Nanobody mutants against a winged helix family transcriptional regulator from Paenibacillus protaetiae

Target sequence: MTLSIPERRMWKDKDEIILTPTEWTLVRLLMEREGLGVSRDEILSEVWGRFYVGDLKVVDVNIRRIRQKIEDNPSDPQIIETVWGYGYRWKRSAP

Starting nanobody, numbered sequentially along the chain: EVQLVESGGGVVQPGGSLRLSCVASRIVDDDSITAWYRQTPGNQRDWLATISYSGSTKYADSVKGRFTVSRDNAKNTVYLQMNSLRPEDTALYYCRDLIDGYWGQGTLVTVSS

Predicted complex (target, then binder):
């Protein structure tokens, strides 16, 4: 996975992955914290705003849609892991 | 990929009413969640109200009872009915697609005595 932060663009190998504004911000957040779990509440605050009082559904829907774009098998994700009871994590790449 | 266009802003006296519209450029799906925000100069955009595709709503305490969000899915339109307007409601009003994160350009509401 390759990001261009100034251009807000992402590639998987040679293939550009087209992300929505929300998907981009979420991917950037998780990748910046690679290997660390980020709670659903922290994702909500960082992506939708600190004072937004809304449904956590927006987090889960976006993760599902990102997985559909970047995972080989979205039903068995290898890039964005669920941290059960907590949130999500960008899996650290194996050497 | 969706474009949002707000309309209905204007100048109104305290105690007056306005209805804002937010039209989406394409038919939205059943995941859709649309929100209204407002912004005054020098401040972050403040969340006001949210409506799901099915019509479920939530409101910020500051507008609860005065503002009502509604939608017409056949027209890809979300409305914000603003009643009992106060000078502190003066702001640039935005709609936002909460799922994908697209913003409209905003419509100005001025409440002036």
């Amino acid at each position: 996975m390759t990001l261009s932060i100034p251009e807000r663009r992402m590639w998987k190998d040679k293939d550009e992955i087209i992300l929505t504004p929300t998907e981009w911000t979420l991917v950037r957040l998780l990748m910046e914290r690679e290997g660390l779990g980020v709670s659903r509440d922290e994702i909500l605050s960082e992506v939708w705003g600190r004072f937004y009082v809304g449904d956590l559904k927006v987090v889960d829907v976006n993760i599902r849609r990102i997985r559909q774009k970047i995972e080989d098998n979205p039903s068995d994700p290898q890039i964005i892991e669920t941290v059960w009871g907590y949130g999500y994590r960008w899996k650290r790449s194996a050497p | 990929e969706v474009q949002l266009v707000e309309s209905g802003g204007g100048v109104v006296q305290p105690g007056g009413s306005l209805r804002l519209s937010c039209v989406a450029s394409r038919i939205v799906d059943d995941d859709s969640i649309t929100a209204w925000y407002r912004q005054t100069p020098g401040n972050q955009r403040d969340w006001l109200a949210t409506i799901s595709y099915s019509g479920s709503t939530k409101y910020a305490d500051s507008v609860k009872g005065r503002f009502t969000v509604s939608r017409d899915n056949a027209k890809n339109t979300v409305y914000l009915q603003m009643n009992s307007l106060r000078p502190e409601d003066t702001a640039l009003y935005y709609c936002r697609d909460l799922i994908d994160g697209y913003w409209g350009q905003g419509t100005l509401v001025t409440v002036s005595s």

All structures and binding effects described here are computed, and experiments might show something different.

1. The mutation D100F replaces a CDR3 aspartate that forms a salt bridge with the target's Arg65, lies near its like-charged Glu23, rests on Thr20 and makes backbone hydrogen bonds to Thr20 and Thr22. The mutant scores below the starting design. Phe100 lies against Thr20 and Arg65, and the binder's Ile33 reaches the target's Val58, but the salt bridge and the bond to Thr20 are lost. A rigid ring probably fits this polar site poorly.

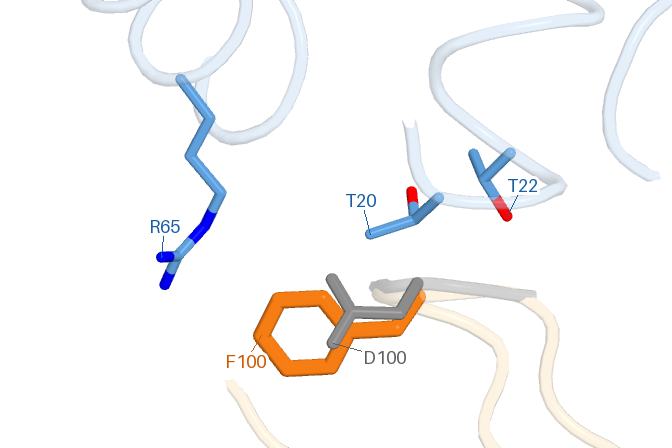
D100F beside the target's Thr20, Thr22 and Arg65, with the old side chain in gray, the new one in orange and target residues in blue. Each close-up shows one of several predicted models, with close polar atoms joined by dashes; the description keeps to bonds found in a majority of the models.

2. D100E lengthens the same aspartate, between the target's Thr20, Thr22 and Arg65, by one methylene. Predicted affinity rises, and this mutant becomes the best design so far. Glu100 keeps the hydrogen bonds and the salt bridge, and its charge is no longer close to Glu23. The longer, more flexible chain may relieve that repulsion while leaving the backbone in place.

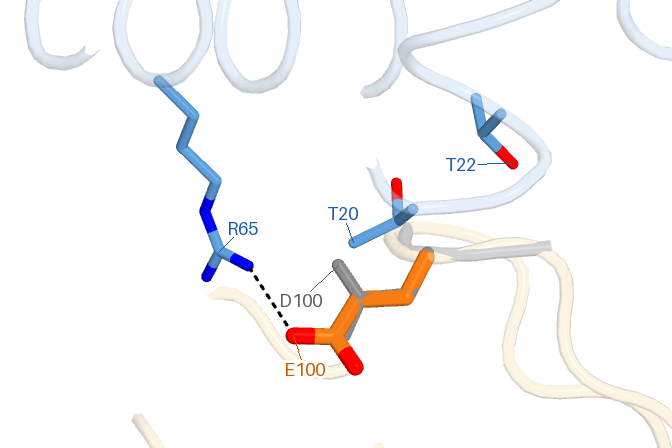
D100E with the target's Thr20, Thr22 and Arg65.

3. In CDR2, T50Y replaces a threonine that only grazes the target's Tyr52. The mutation is predicted to be neutral and is not kept. Tyr50 settles against Gly54 in the target's loop, a contact apparently too modest to matter alone.

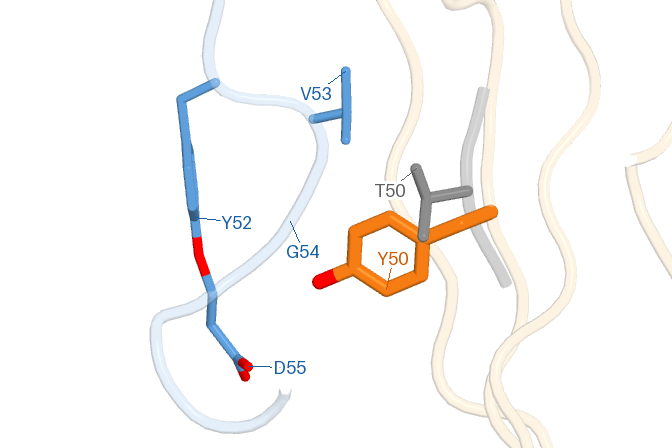
T50Y with target residues Tyr52, Val53, Gly54 and Asp55.

4. L98H alters a CDR3 leucine that nestles against the target's Trp48 and Tyr52 and hydrogen-bonds to Trp48 through its backbone. Computed binding goes down, so leucine stays. His98 retains these contacts and adds a hydrogen bond to Tyr52, while the binder's Asp29 loses its salt bridge to the target's Arg65. A flat, polar ring may suit this aromatic patch less well than an aliphatic side chain.

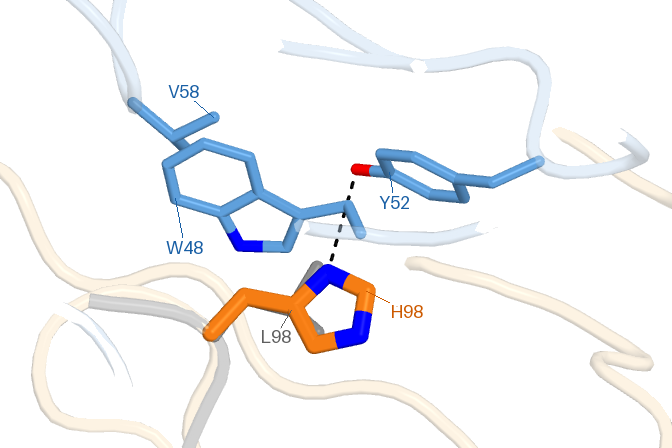
L98H with the target's Trp48, Tyr52 and Val58.

5. The CDR1 mutation D31E extends an aspartate that touches the target's Val61 and pairs with both Arg64 and Arg65. The mutant is predicted to bind better and is carried forward. Glu31 has exactly the same partners, so no new contact explains the gain. Its extra reach may let the carboxylate meet the two helical arginines with less strain.

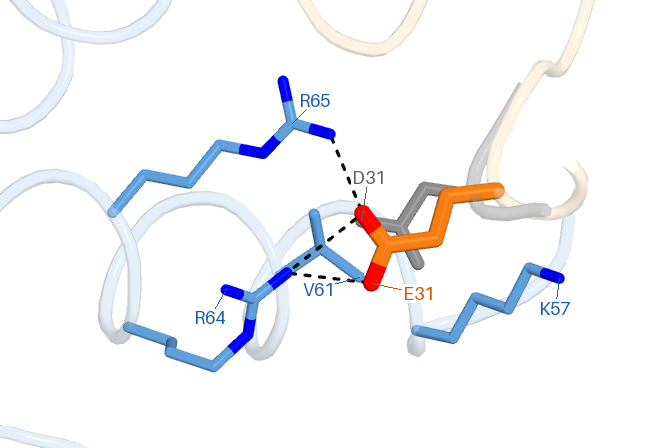
D31E with the target's Lys57, Val61, Arg64 and Arg65.

6. I33Y/T50Y places tyrosines in CDR1 and CDR2, where Ile33 just brushes the target's Val58 and Thr50 its Tyr52. The double mutant scores above the best design so far and replaces it. Tyr33 lies against the target's Asp55 and Val58 and hydrogen-bonds to Asp55, while Tyr50 covers Tyr52 and Gly54. The binder's Lys58 also gains contact with the target's Val53, including a hydrogen bond to its backbone. The larger side chains probably fill space that was poorly occupied. The earlier neutrality of T50Y points toward Tyr33, but I33Y is not tested alone and the two may cooperate.

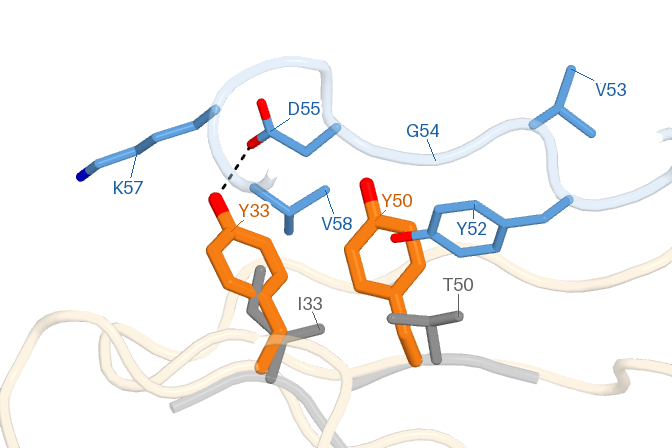
I33Y/T50Y with the target segment from Tyr52 to Asp55, plus Lys57 and Val58.

7. Y53P changes a CDR2 tyrosine that has no lasting contact with the target. Predicted affinity falls, and the mutation is dropped. Pro53 makes no contact either, though the salt bridge from the binder's Asp29 to the target's Arg65 disappears. The effect seems indirect, perhaps because proline constrains CDR2 and disturbs neighboring CDR1.

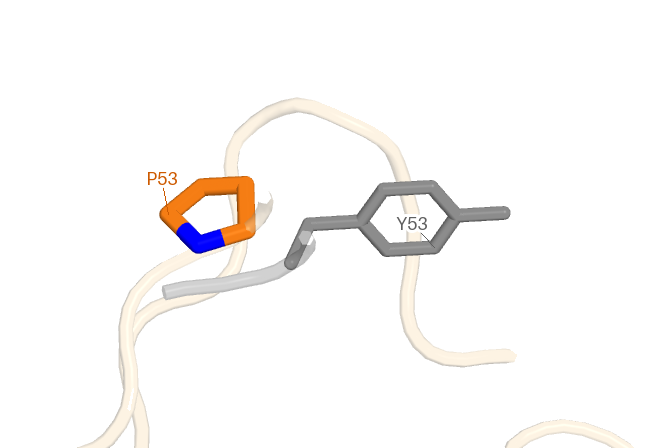
Y53P, with no target residue near enough to draw.

8. L98F puts a phenyl ring in place of the leucine lying against the target's Trp48 and Tyr52. The mutant is predicted to bind far worse and is discarded. Phe98 keeps the same partners. Elsewhere, the binder's Tyr50 gains a hydrogen bond to the target backbone at Asp55, and its Lys58 loses the one at Val53. These changes hardly explain so large a loss, but as with histidine, a ring may be the wrong shape here.

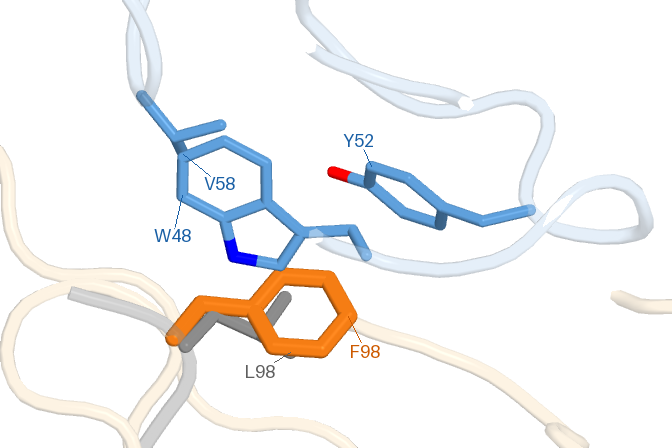
L98F with the target's Trp48, Tyr52 and Val58.

9. Y50W enlarges the CDR2 ring that covers the target's Tyr52 and Gly54. Computed binding is essentially unchanged, and tyrosine stays. Trp50 contacts Tyr52 and Asp55 and hydrogen-bonds to the backbone of Val53, while the binder's Lys58 loses its own bond to that residue. The binder's Trp47 also touches Val53. One set of interactions seems to have been traded for another of similar value.

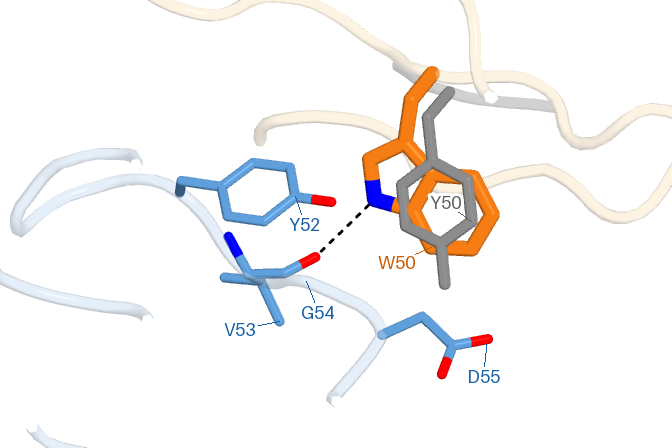
Y50W with target residues Tyr52, Val53, Gly54 and Asp55.

10. E31N/K58G removes two binder charges. Glu31 touches the target's Val61 and pairs with Arg64 and Arg65, while Lys58 in CDR2 contacts Val53 and hydrogen-bonds to its backbone. The combination is predicted to be deleterious and is set aside. Asn31 keeps Val61 and hydrogen-bonds to the target's Lys57, but both salt bridges are gone, and Gly58 makes no stable contact. A new salt bridge from the binder's Asp29 to Arg64 apparently cannot compensate. Either mutation, or both, could account for the loss.

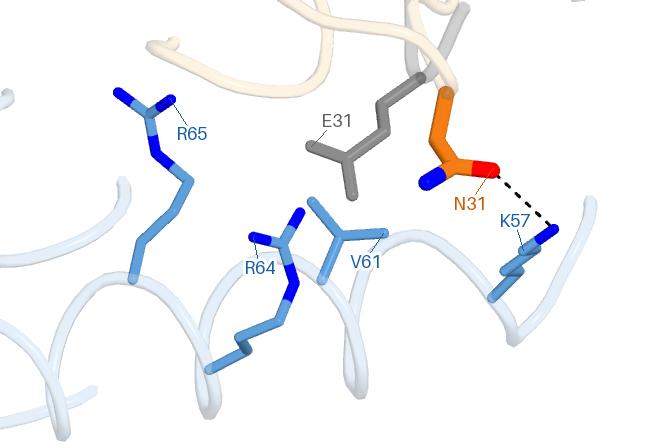
E31N with the target's Lys57, Val61, Arg64 and Arg65.

11. At the base of CDR3, R96M replaces an arginine that only skims the target's Val47 and Trp48. This mutant scores below the best design so far and is not retained. Met96 has no persistent target contact. So little is visibly lost that the cause is uncertain, although arginine can donate hydrogen bonds to exposed backbone carbonyls and methionine's side chain cannot.

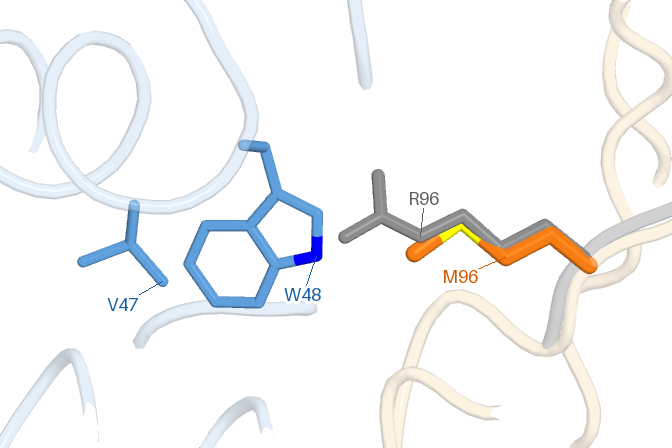
R96M with the target's Val47 and Trp48.

12. I99V trims one carbon from a CDR3 isoleucine that sits against the target's Val58, Val61 and Arg65, with a backbone hydrogen bond to Asn62. Computed binding goes down, and isoleucine remains. Val99 keeps the hydrogen bond but loses all three packing contacts. It appears too short to reach this nonpolar patch on the helix.

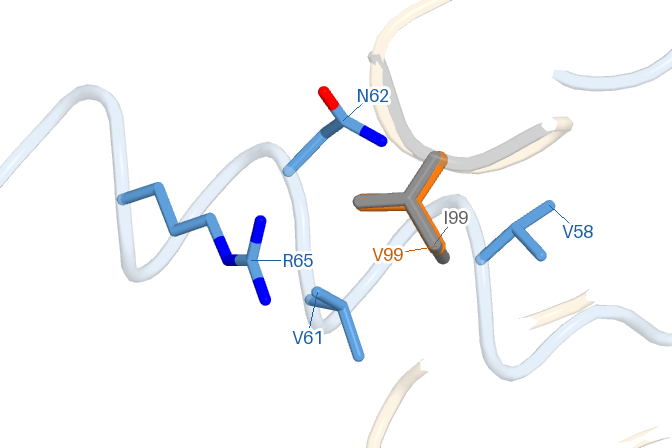
I99V with the target's Val58, Val61, Asn62 and Arg65.

13. With E31Y, an aromatic residue replaces the glutamate that touches the target's Val61 and bridges Arg64 and Arg65. Predicted affinity falls sharply, so Glu31 stays. Tyr31 lies against Lys57 and Val61 but forms no salt bridge. The binder's Asp29 picks up Arg64 and its Glu100 leans on Arg65, as in the asparagine-containing mutant. Both results suggest that these arginines favor an acid at position 31, and the ring's bulk may add to the cost.

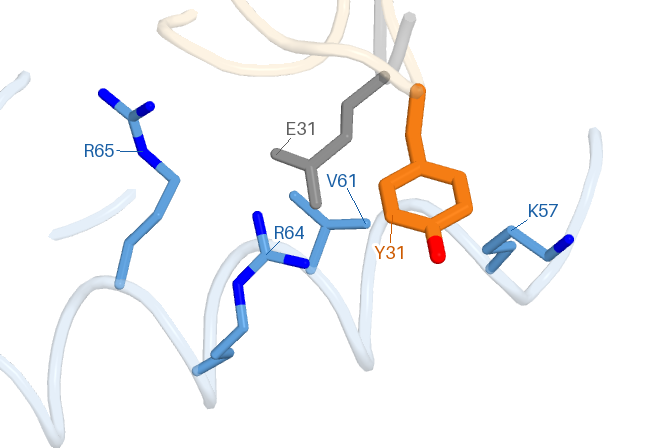
E31Y with the target's Lys57, Val61, Arg64 and Arg65.

14. L98W introduces the largest aromatic side chain where leucine meets the target's Trp48 and Tyr52. The mutation is predicted to be deleterious and is left out. Trp98 preserves both contacts and the backbone hydrogen bond, so the contacts alone give no explanation. All three rings fare worse than leucine, but tryptophan costs less than phenylalanine, which suggests that shape matters more than size alone.

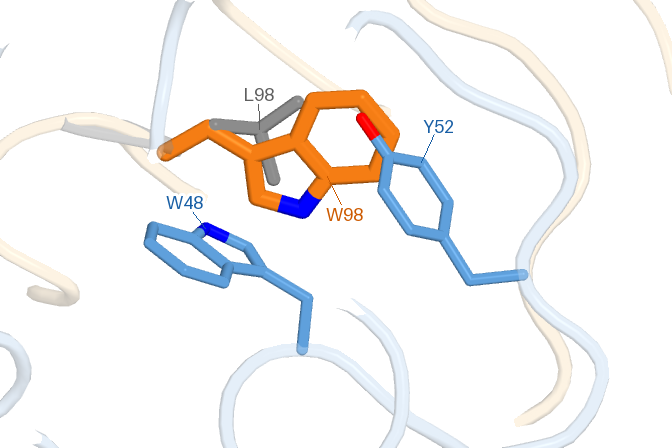
L98W with the target's Trp48 and Tyr52.

15. I99F enlarges the isoleucine that rests on the target's Val58, Val61 and Arg65 and bonds through its backbone to Asn62. The mutant scores far below the best design so far and is abandoned. Phe99 touches the same three residues, but its backbone now bonds to Thr22 instead of Asn62. The binder's Glu31 loses Val61 and the salt bridge to Arg65, and its Tyr33 loses the hydrogen bond to Asp55. The ring probably crowds the helix and pushes CDR1 away.

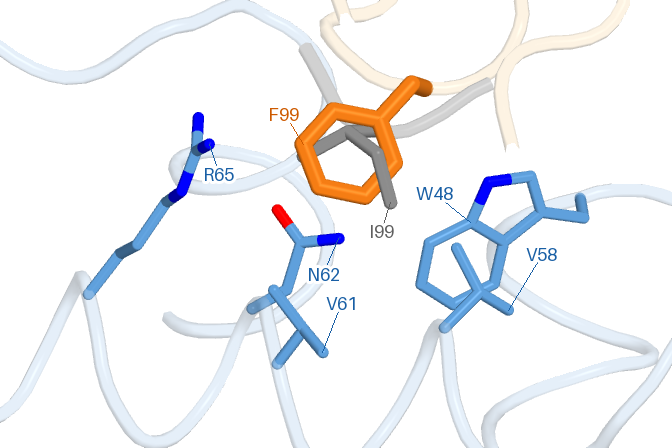
I99F with the target's Trp48, Val58, Val61, Asn62 and Arg65.

16. E100M removes the charge from a glutamate that pairs with the target's Arg65, rests on Thr20 and makes backbone hydrogen bonds to Thr22. Predicted affinity holds roughly steady, and glutamate is retained. Met100 loses the salt bridge but keeps the other contacts, and its backbone also bonds to Thr20. The charge therefore looks dispensable. Glutamate and methionine share a long, flexible chain, which may position the backbone better than aspartate or phenylalanine does.

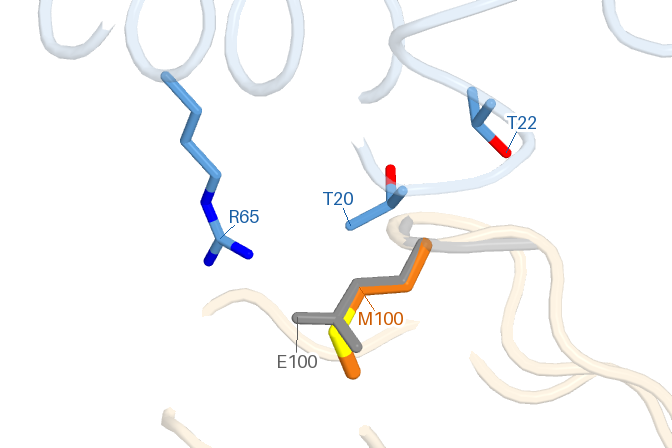
E100M with the target's Thr20, Thr22 and Arg65.

17. In CDR1, V28F replaces a valine that makes no consistent contact with the target. Computed binding goes up, and the mutation is adopted. Phe28 does not engage the target either, but the binder's framework gains contacts: Tyr37 hydrogen-bonds to the backbone of the target's Trp48, Asp46 meets Phe51, and Trp47 meets Val53. Meanwhile, the binder's Asp29 lets go of Arg65, and its Lys58 of Val53. The benefit is presumably indirect, perhaps from a change in CDR1 that shifts how the nanobody sits.

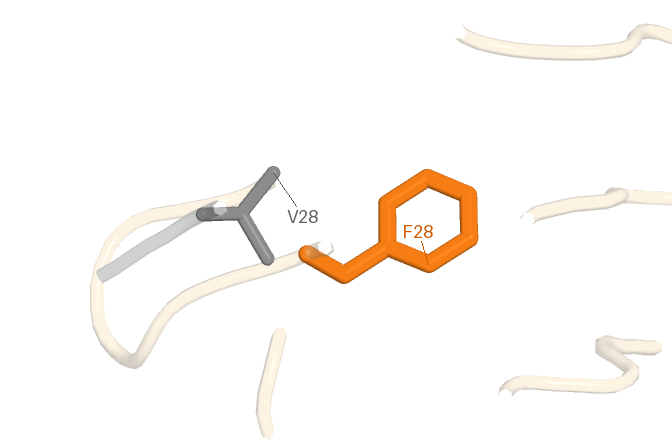
V28F, with no target residue within drawing range.

18. G101P changes a CDR3 glycine whose backbone hydrogen-bonds to the target's Thr22. The mutant is predicted to bind much worse and is not kept. No reliable bound arrangement emerges, so its contacts cannot be described. Proline has no amide hydrogen and tightly restricts the backbone, and either property could disrupt the pairing with Thr22.

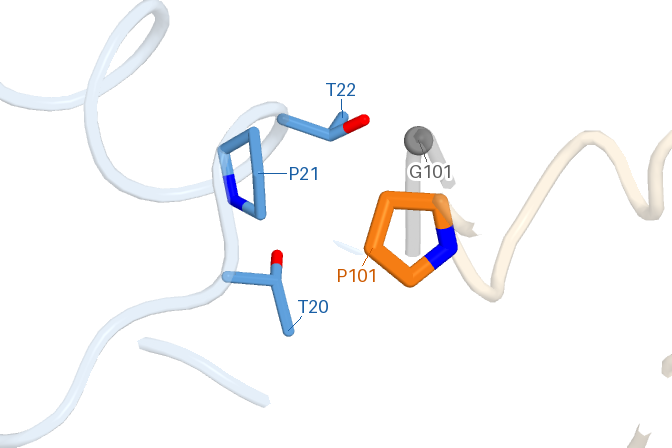
G101P with the target's Thr20, Pro21 and Thr22.

19. Y102F removes the hydroxyl from a CDR3 tyrosine that lies against the target's Pro21. The mutation is predicted to be neutral, and tyrosine stays. Phe102 makes the same contact, suggesting that the ring does the work and the hydroxyl adds little.

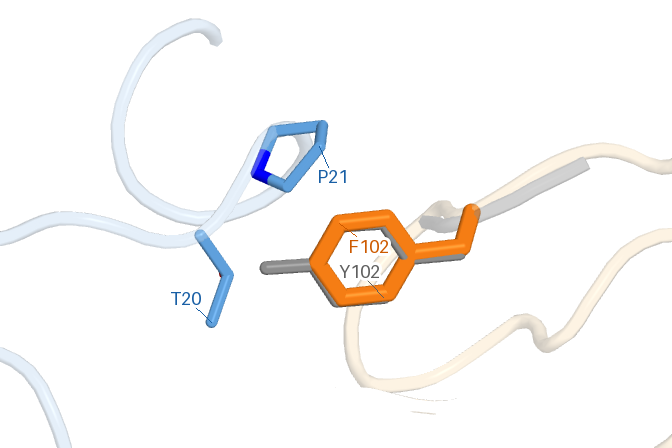
Y102F with the target's Thr20 and Pro21.

The best design overall is mutant 17, which carries V28F/D31E/I33Y/T50Y/D100E. It scores far above the starting nanobody, and its interface is modelled with confidence.

Final sequence: EVQLVESGGGVVQPGGSLRLSCVASRIFDDESYTAWYRQTPGNQRDWLAYISYSGSTKYADSVKGRFTVSRDNAKNTVYLQMNSLRPEDTALYYCRDLIEGYWGQGTLVTVSS

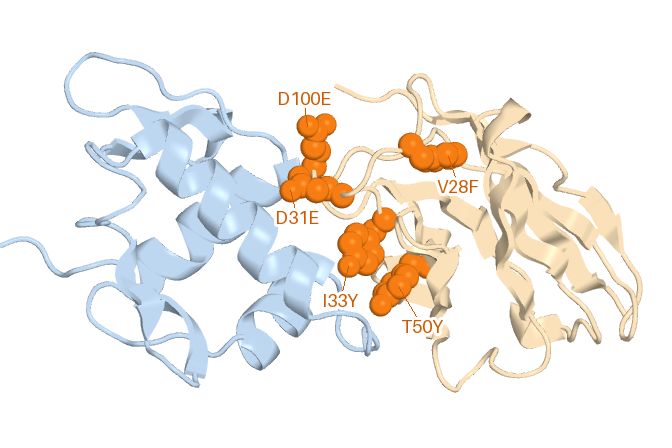
The whole final complex, with the target in pale blue, the binder in pale orange and side chains that differ from the start as orange spheres.

The predictions favor a binder with a closely fitted CDR3. Leu98 suits the target's Trp48 and Tyr52, and Ile99 fills the patch formed by Val58, Val61 and Arg65. The binder's backbone from 99 to 101 hydrogen-bonds to the target's Thr20, Thr22 and Asn62, a stretch best served by a long, flexible side chain at 100, acidic or neutral, and by keeping glycine at 101. Either tyrosine or phenylalanine at 102 covers the target's Pro21. Arg96, which bonds to the target backbone at Val47 in the final model, is preferred to methionine.

Outside CDR3, the target's Arg64 and Arg65 favor an acid at binder position 31, with glutamate ahead of aspartate. Tyrosines at 33 and 50 together cover the target from Tyr52 to Val58, and tryptophan serves about as well at 50. The framework residues Tyr37, Asp46 and Trp47 extend the interface across the target's Trp48 and its loop from Arg50 to Val53, and Phe28 appears to help from outside the contact surface.

The predictions argue against rings at binder positions 98, 99 and 100, a shorter side chain at 99, loss of the acid at 31, and proline at 53 or 101. Added bulk is favored or tolerated where the binder only grazes the target's loop, whereas the closely packed core favors the aliphatic shapes that already fit it.